# Reshaping a minibinder's interface with a bacterial iron chaperone

The target, an iron chaperone from Bacillota or one domain of it: MMETLEEYVAIIPDAQQRTKFLMLCQWVSETFPELQLRFGWRQPMFTHHGTFILGLKQTKKYITVSPEVAAMKQFTARLDAIGYAHTDNTFRIGWQEIVDYELLQAIIQFNMEDKANCTTFWRAKPSKT

The starting binder, an 84-residue minibinder: QSERFEWVDPDLRRAAVDIVREELGVSNAEAVVDRFLEVMYGDDPEDPDVAYDKLKREFPDLSDDELSDLSDYYDEAQERVRAQ

This is the structural model for those sequences.
């Protein structure tokens, strides 16, 4: 089972893509030292006191960034402005596209603040029980 | 009562099933997709390691990489529905 960032980036066949992904993960750790890196669903995930903050996943075409739907809704306009392709759940940074670190910092800060009192791994969904 | 999958767009579910069938070549693509959606996006989603272990146990013929790819297929399904 994959347990380290080194093991994860080794699956990326292109050396420069490996370096880009590694540097992105290192930037997150350095900028937000309170986050803990773990591996779930065979991908790196950054957590804060056991709650999910940001997921990163390599693919052949791009890096997939997973910040939960609430953050996607909050940052849709900025994602459109920079031109990152996105769905309801994720956005993508092409391997040849510039990483917008100011946007990533804002997303991570939003999630850390919005989830400050979260006690579950994911944001709780409204319950009707 | 609410059905657990009432929030899933039927077109989105169908697209995900098609992609899983195309990419993995499995006859049980509907079961795989339905269970993936339940454990990841249902009313009480599990911790990723717990969700992963459940899917691996229930679908032992899928490799670790194939299970990991399910989330990518779901993203692709969203793109297909938006394009239609």
């Amino acid at each position: 089972m994959m347990e380290t960032l080194e093991e994860y980036v080794a699956i990326i066949p292109d050396a420069q893509q490996r370096t880009k992904f590694l540097m992105l993960c290192q930037w997150v750790s350095e900028t937000f030292p309170e986050l803990q890196l773990r591996f779930g669903w065979r991908q790196p995930m950054f957590t804060h006191h056991g709650t999910f903050i940001l997921g990163l996943k390599q693919t052949k075409k791009y890096i997939t960034v997973s910040p939960e739907v609430a953050a996607m809704k909050q940052f849709t306009a900025r994602l459109d402005a920079i031109g990152y392709a996105h769905t309801d759940n994720t956005f993508r940074i092409g391997w040849q596209e510039i990483v917008d670190y100011e946007l990533l910092q804002a997303i991570i800060q939003f999630n850390m603040e919005d989830k400050a009192n979260c006690t579950t791994f994911w944001r709780a969904k409204p319950s009707k029980t | 009562q609410s059905e657990r999958f009432e929030w899933v767009d039927p077109d989105l579910r169908r697209a995900a099933v098609d992609i899983v069938r195309e990419e993995l070549g499995v006859s049980n693509a509907e079961a795989v997709v339905d269970r993936f959606l339940e454990v990841m996006y249902g009313d009480d989603p599990e911790d990723p390691d717990v969700a992963y272990d459940k899917l691996k146990r229930e679908f032992p013929d899928l490799s670790d990489d194939e299970l990991s790819d399910l989330s990518d297929y779901y993203d692709e399904a969203q793109e297909r529905v938006r394009a239609q």

The site spans several strands and loops of the target. Binder helices 2 and 3 pack against target W41, and the loop between them runs past target W122 and K125. Helix 4 presents acidic side chains to target R42, K57 and R92. Every structure and binding effect described here comes from computation, not experiment. Each mutant is compared with the parent sequence, the best design up to that point.

## 1. E46D and D49N

The predicted grip of the E46D/D49N mutant on the target neither tightens nor loosens. In the binder's loop, E46 hydrogen-bonds through its backbone to target W122, which D46 only grazes. In helix 3, N49 trades the aspartate's salt bridge with target R38 for a hydrogen bond to the backbone of target F39. Gains and losses may cancel, and the parent stays.

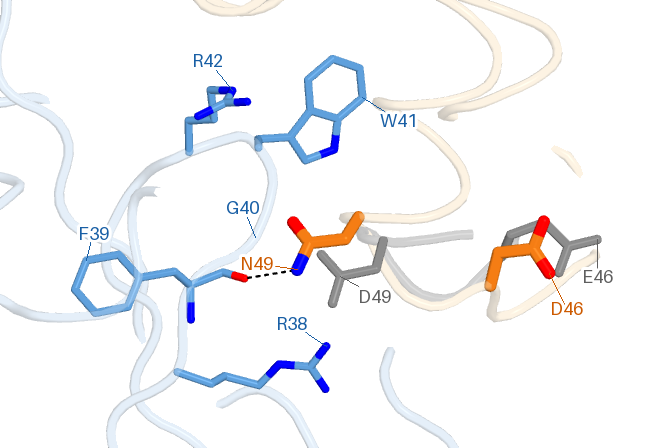
D49N and E46D near target R38, F39 and W41, with old side chains in gray, new ones in orange and target residues in blue. Only one of the repeated predictions is pictured each time, with dashes for its possible hydrogen bonds; only those that persist from model to model count as bonds in the text.

## 2. P48A and E79D

Once P48A and E79D are made, the binder is expected to grip more loosely than the parent sequence. Binder P48, in helix 3, normally nestles against target G40, M45, F121 and W122, while E79, in helix 4, forms a salt bridge with target R92. Both replacements are smaller and might fall short of those partners, but the mutant has no reliable modelled placement. It is dropped.

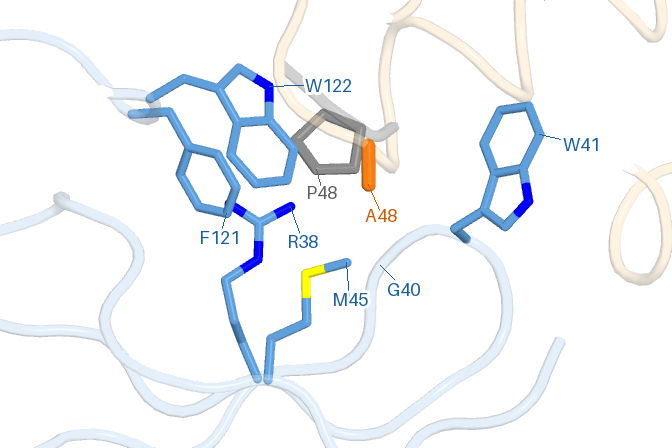
P48A, overlaid on the parent's pose, beside target G40, M45, F121 and W122.

## 3. G42Y and D43S

G42Y and D43S leave the predicted hold as it was. Both lie in the binder's loop near target K125. The backbone hydrogen bond from G42 to that lysine disappears, but the backbone of binder M40 makes one instead, perhaps compensating. D43 only brushes K125, and S43 finds no lasting partner. Neither substitution is kept.

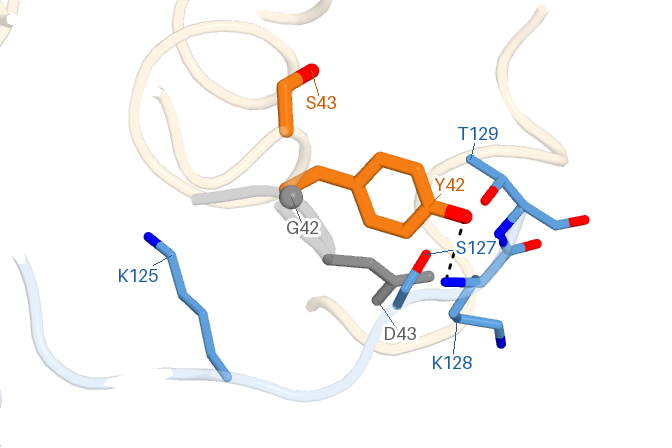
G42Y and D43S near target K125, S127 and K128.

## 4. P48W and S68V

The modelled grip of the P48W/S68V mutant loosens. Tryptophan is far bulkier than the helix 3 proline it replaces. In helix 4, valine lacks the hydroxyl of S68, a residue that hydrogen-bonds to target K57 and lies against target R42. With no dependable structure of the complex, either substitution could be responsible, and both are discarded.

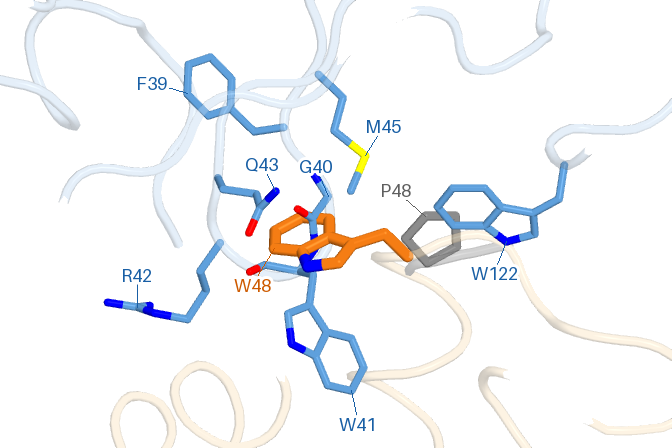
P48W, overlaid on the parent's pose, among target G40, W41, M45 and W122.

## 5. E46M and D65Y

With E46M and D65Y, the binder is predicted to hold on less tightly. Both remove a negative charge, one at the loop position that meets target W122 and one in helix 4, where D65 pairs with target R42. Losing that salt bridge is a plausible cost, though the mutant's position on the target is too uncertain to tell. The parent remains.

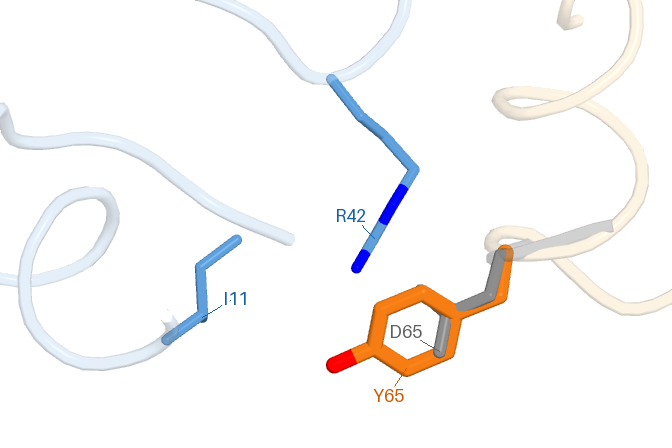
D65Y, overlaid on the parent's pose, near target I11 and R42.

## 6. D49K

D49K leaves the computed hold about the same. This charge reversal in helix 3 removes the salt bridge with target R38, which the lysine scarcely reaches. Because the substitution is made alone, it suggests that this bridge contributes little overall. It is not carried forward.

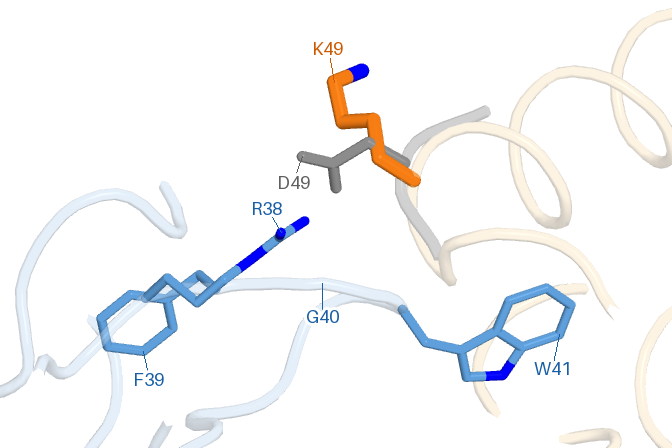
D49K beside target R38, F39 and W41.

## 7. G42F and P48Y

The predicted grip of the G42F/P48Y mutant loosens. Aromatic rings replace the loop glycine by target K125 and the helix 3 proline by target F121 and W122, and no trustworthy binding arrangement emerges. The similar G42Y was tolerated in mutant 3, so suspicion falls mainly on position 48. The parent is unchanged.

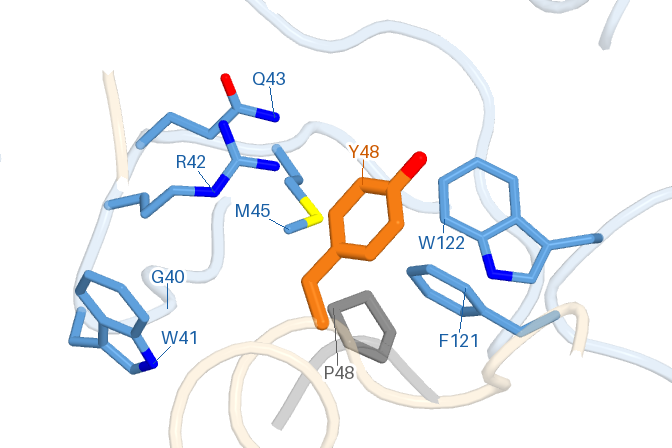
P48Y among target G40, M45, F121 and W122.

## 8. Y52F and E76D

Once Y52F and E76D are made, the binder is expected to grip more tightly than the parent sequence. In helix 3, F52 keeps the tyrosine's packing against target W41 and R42, so the hydroxyl seems dispensable. In helix 4, E76 has no consistent partner, whereas the shorter D76 forms a salt bridge with target R92 and a hydrogen bond to target Y62. These new contacts may explain the gain, although neither substitution is tested alone. This mutant becomes the parent sequence.

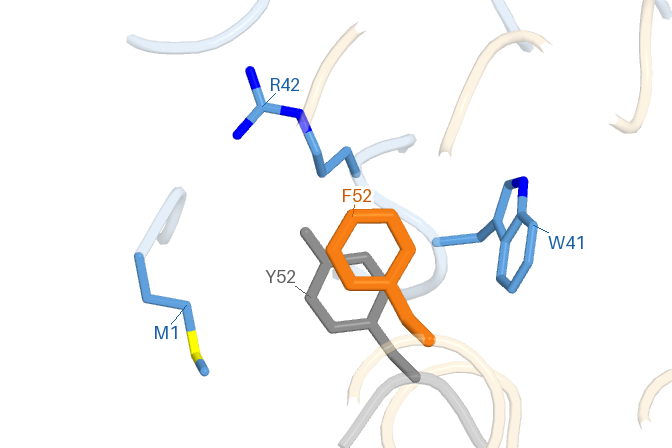
Y52F beside target W41 and R42.

## 9. P48L

P48L leaves the predicted hold looser, and the complex can no longer be modelled with confidence. Here the helix 3 proline is the only residue changed, and even another hydrophobic side chain cannot stand in for it. Its compact ring may fit the patch around target M45, F121 and W122, or its rigidity may shape the start of the helix. P48 stays.

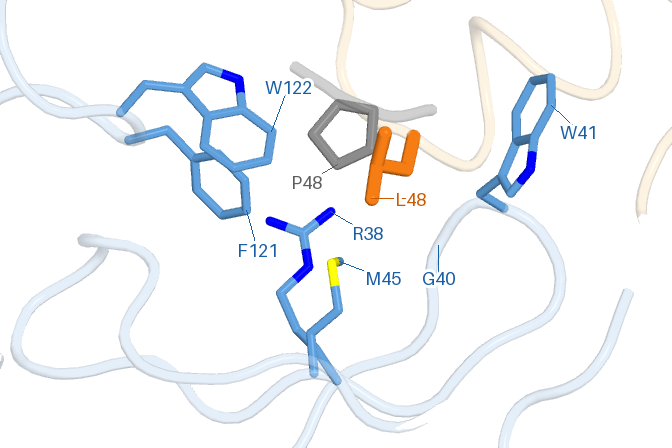
P48L among target G40, M45, F121 and W122.

## 10. P45R and D49N

The modelled grip of the P45R/D49N mutant tightens. In the binder's loop, R45 preserves the proline's packing against target W122 and adds a hydrogen bond to the backbone of target R123. In helix 3, N49 gives up the salt bridge with target R38 and hydrogen-bonds to the backbone of target F39 and W41. D49N brought no net gain alongside E46D, so its own share is unclear. Both substitutions enter the parent sequence.

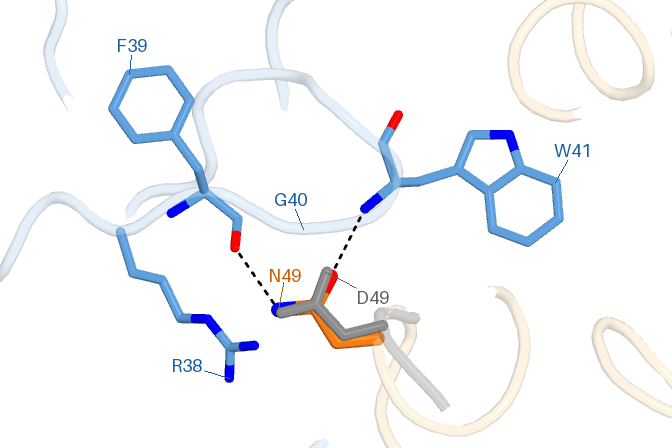
D49N near target R38, F39, G40 and W41.

## 11. A51S and Q78M

With A51S and Q78M, the binder is predicted to grip about as tightly as the parent sequence. Helix 3 position 51 only skims target W41 with either residue. In helix 4, Q78 hydrogen-bonds to target N89 and the backbone of target D88, while M78 simply packs against target T87 and N89. Packing may offset the lost polar contacts. Neither substitution is retained.

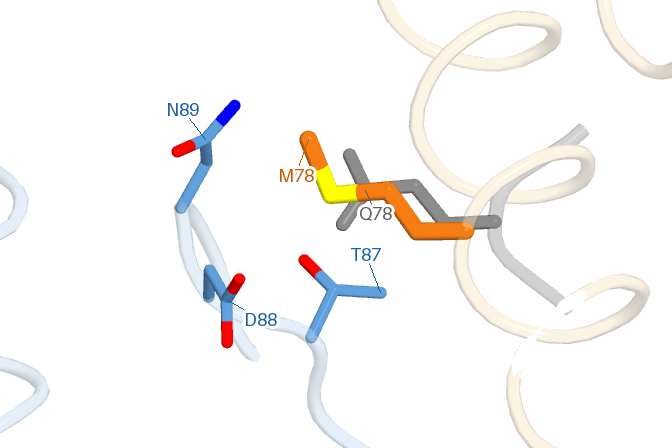
Q78M beside target T87, D88 and N89.

## 12. F52I

F52I leaves the computed hold looser. The isoleucine in helix 3 still touches target W41 but loses target R42, and nearby packing suffers too: binder P48 against target G40, and binder D64 against target R42. A flat aromatic ring, whether tyrosine or phenylalanine, appears to span W41 and R42 better than a branched chain. F52 is kept.

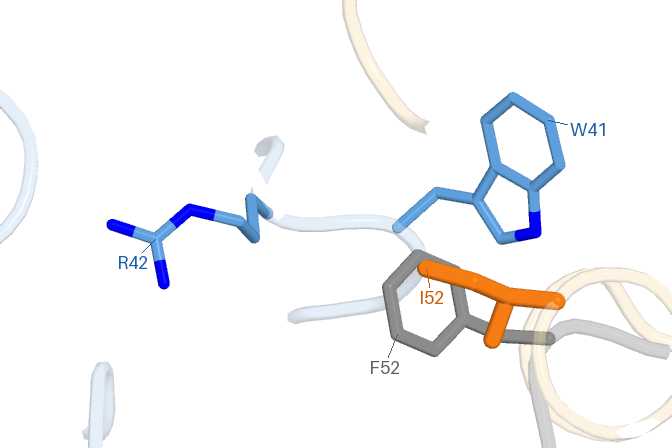
F52I next to target W41 and R42.

## 13. E79M

The predicted grip of the E79M mutant tightens. This helix 4 position loses its salt bridge with target R92, but methionine still lies against the arginine and also reaches target A85, H86 and T87. Broader packing by a flexible, nonpolar chain seems worth more than the charge, perhaps because binder D76 already pairs with R92. E79M joins the parent sequence.

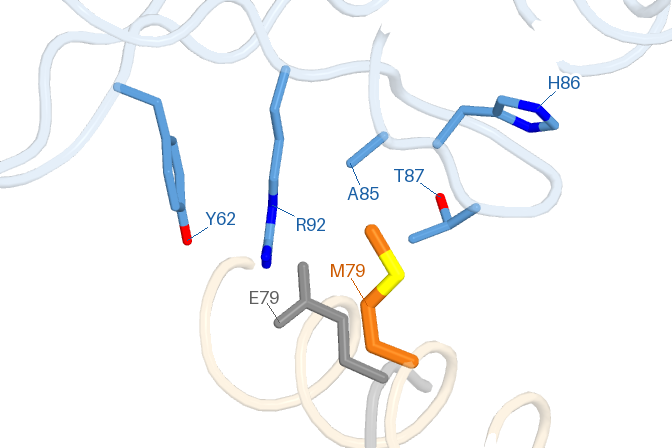
E79M among target A85, H86, T87 and R92.

## 14. D43W and R82E

Once D43W and R82E are made, the binder is expected to grip more loosely. In the current parent, loop residue D43 forms a salt bridge with target K125; tryptophan rests against target K128 instead. In helix 4, R82 hydrogen-bonds to the backbone of target H86, whereas E82 shifts toward target T87 and D88. It bonds to the D88 backbone but brings like charges together. The lost bridge, the repulsion or both could be the cause, and the mutant is set aside.

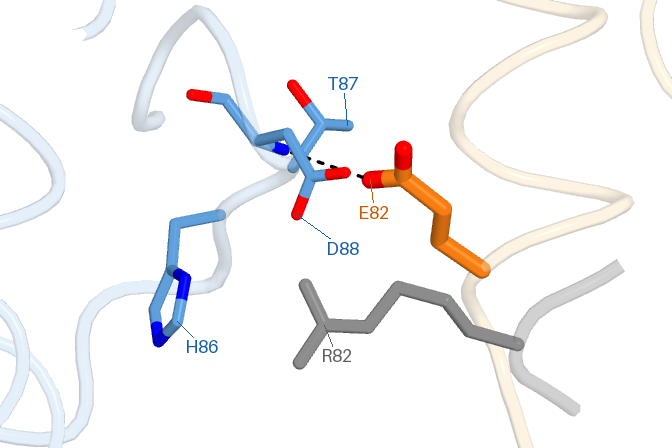
R82E near target H86, T87 and D88.

## 15. E46Q and P48F

E46Q and P48F leave the predicted hold far looser. Loop residue Q46 keeps the backbone hydrogen bond to target W122. In helix 3, F48 touches target Q43, M45 and W122 but loses target G40 and F121. Although some new contacts form, binder F36 and M40 come away from target W41, and binder F52 from target R42. The large ring probably shifts the binder out of its seat. Neither substitution is adopted.

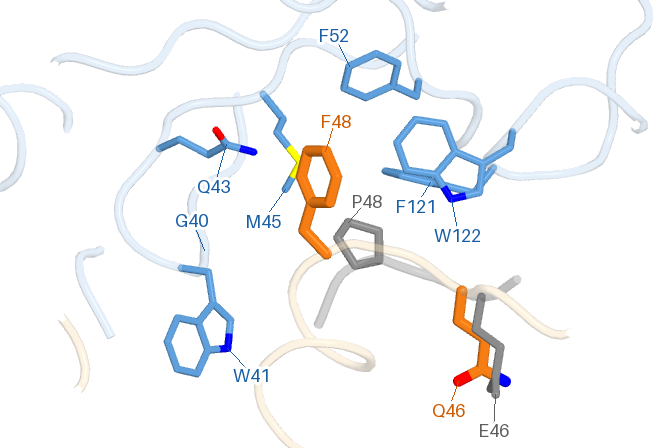
P48F and E46Q near target W41, M45, F121 and W122.

## 16. E6D and D75W

The computed grip of the E6D/D75W mutant loosens. Binder position 6, in an early loop, has no persistent target contact either way. In helix 4, W75 replaces a hydrogen bond to target T90 with packing on target A85, T87, T90 and R92. Meanwhile binder Q78 loses its hydrogen bonds to target D88 and N89, and binder S71 its bond to target W41. The added bulk likely costs more in polar contacts than it gains in packing, and the parent stands.

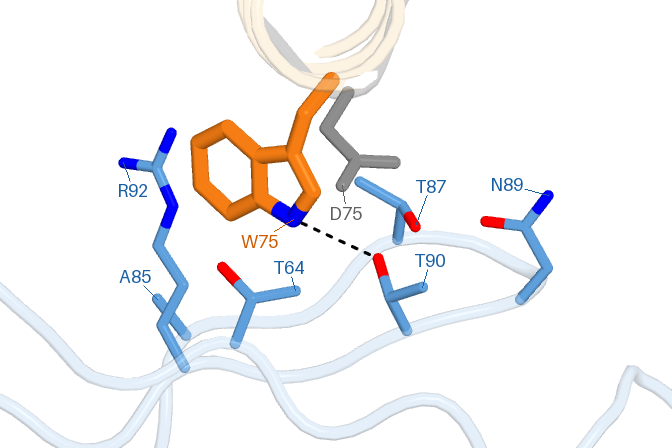
D75W among target A85, T87, T90 and R92.

## 17. L67I and R82K

With L67I and R82K, the binder is predicted to grip more tightly than the parent sequence. Both sit in helix 4. L67 hardly reaches target W41, whereas I67 packs against it. K82 keeps the positive charge and the hydrogen bond to the backbone of target H86. Closer packing on the tryptophan is a plausible explanation, though the substitutions are not separated. Both are kept.

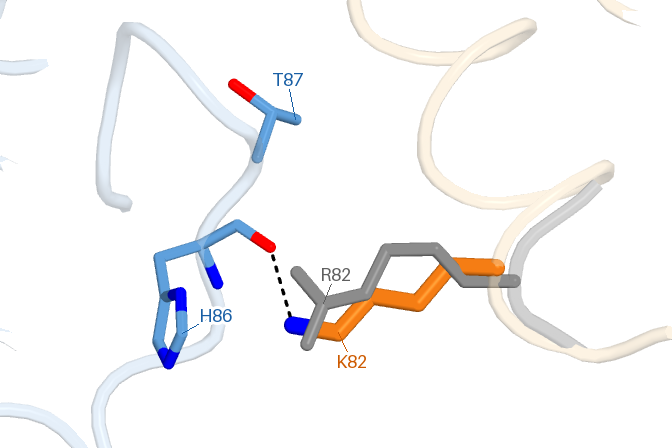
R82K beside target H86 and T87.

## What this target wants from a binder

Mutant 17 is the best design overall, carrying P45R, D49N, Y52F, L67I, E76D, E79M and R82K. Its interface is modelled with confidence, and its predicted binding is far better than that of the starting binder.

Its sequence: QSERFEWVDPDLRRAAVDIVREELGVSNAEAVVDRFLEVMYGDDREDPNVAFDKLKREFPDLSDDEISDLSDYYDDAQMRVKAQ

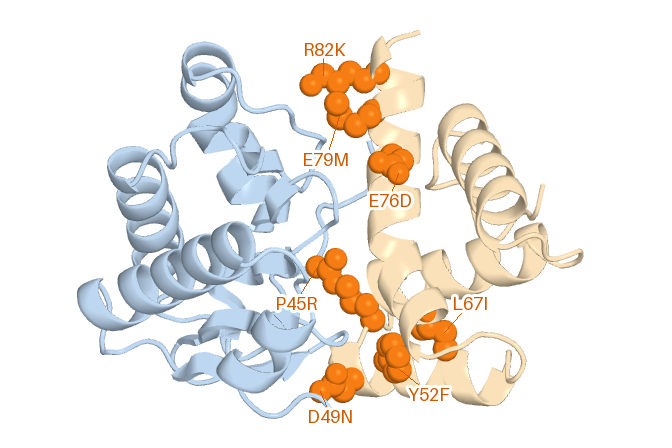
The final complex, with the target in pale blue, the binder in pale orange and side chains that differ from the start as orange spheres.

The predictions favor a close, mostly nonpolar enclosure for target W41, supplied by binder F36, M40, F52, L55 and I67, with an aromatic ring at 52 that also reaches target R42. They favor proline at binder position 48, against target G40, M45, F121 and W122: every mutant replacing it fares worse.

Around this core, the favored design places acids opposite the target's basic residues: binder D64 and D65 at R42, D69 and D72 at K57, D76 at R92, and D43 at K125. Binder R45, N49 and K82 hydrogen-bond to the target's backbone, and methionine suits binder position 79, against target T87 and R92. Not every salt bridge is needed, as binder positions 49 and 79 show.

The predictions argue against replacing binder P48 or putting isoleucine at 52. Less certainly, since these changes come in pairs, they also discourage bulk at binder position 75, removing the acid at 65 and placing an acid at 82, close to target D88.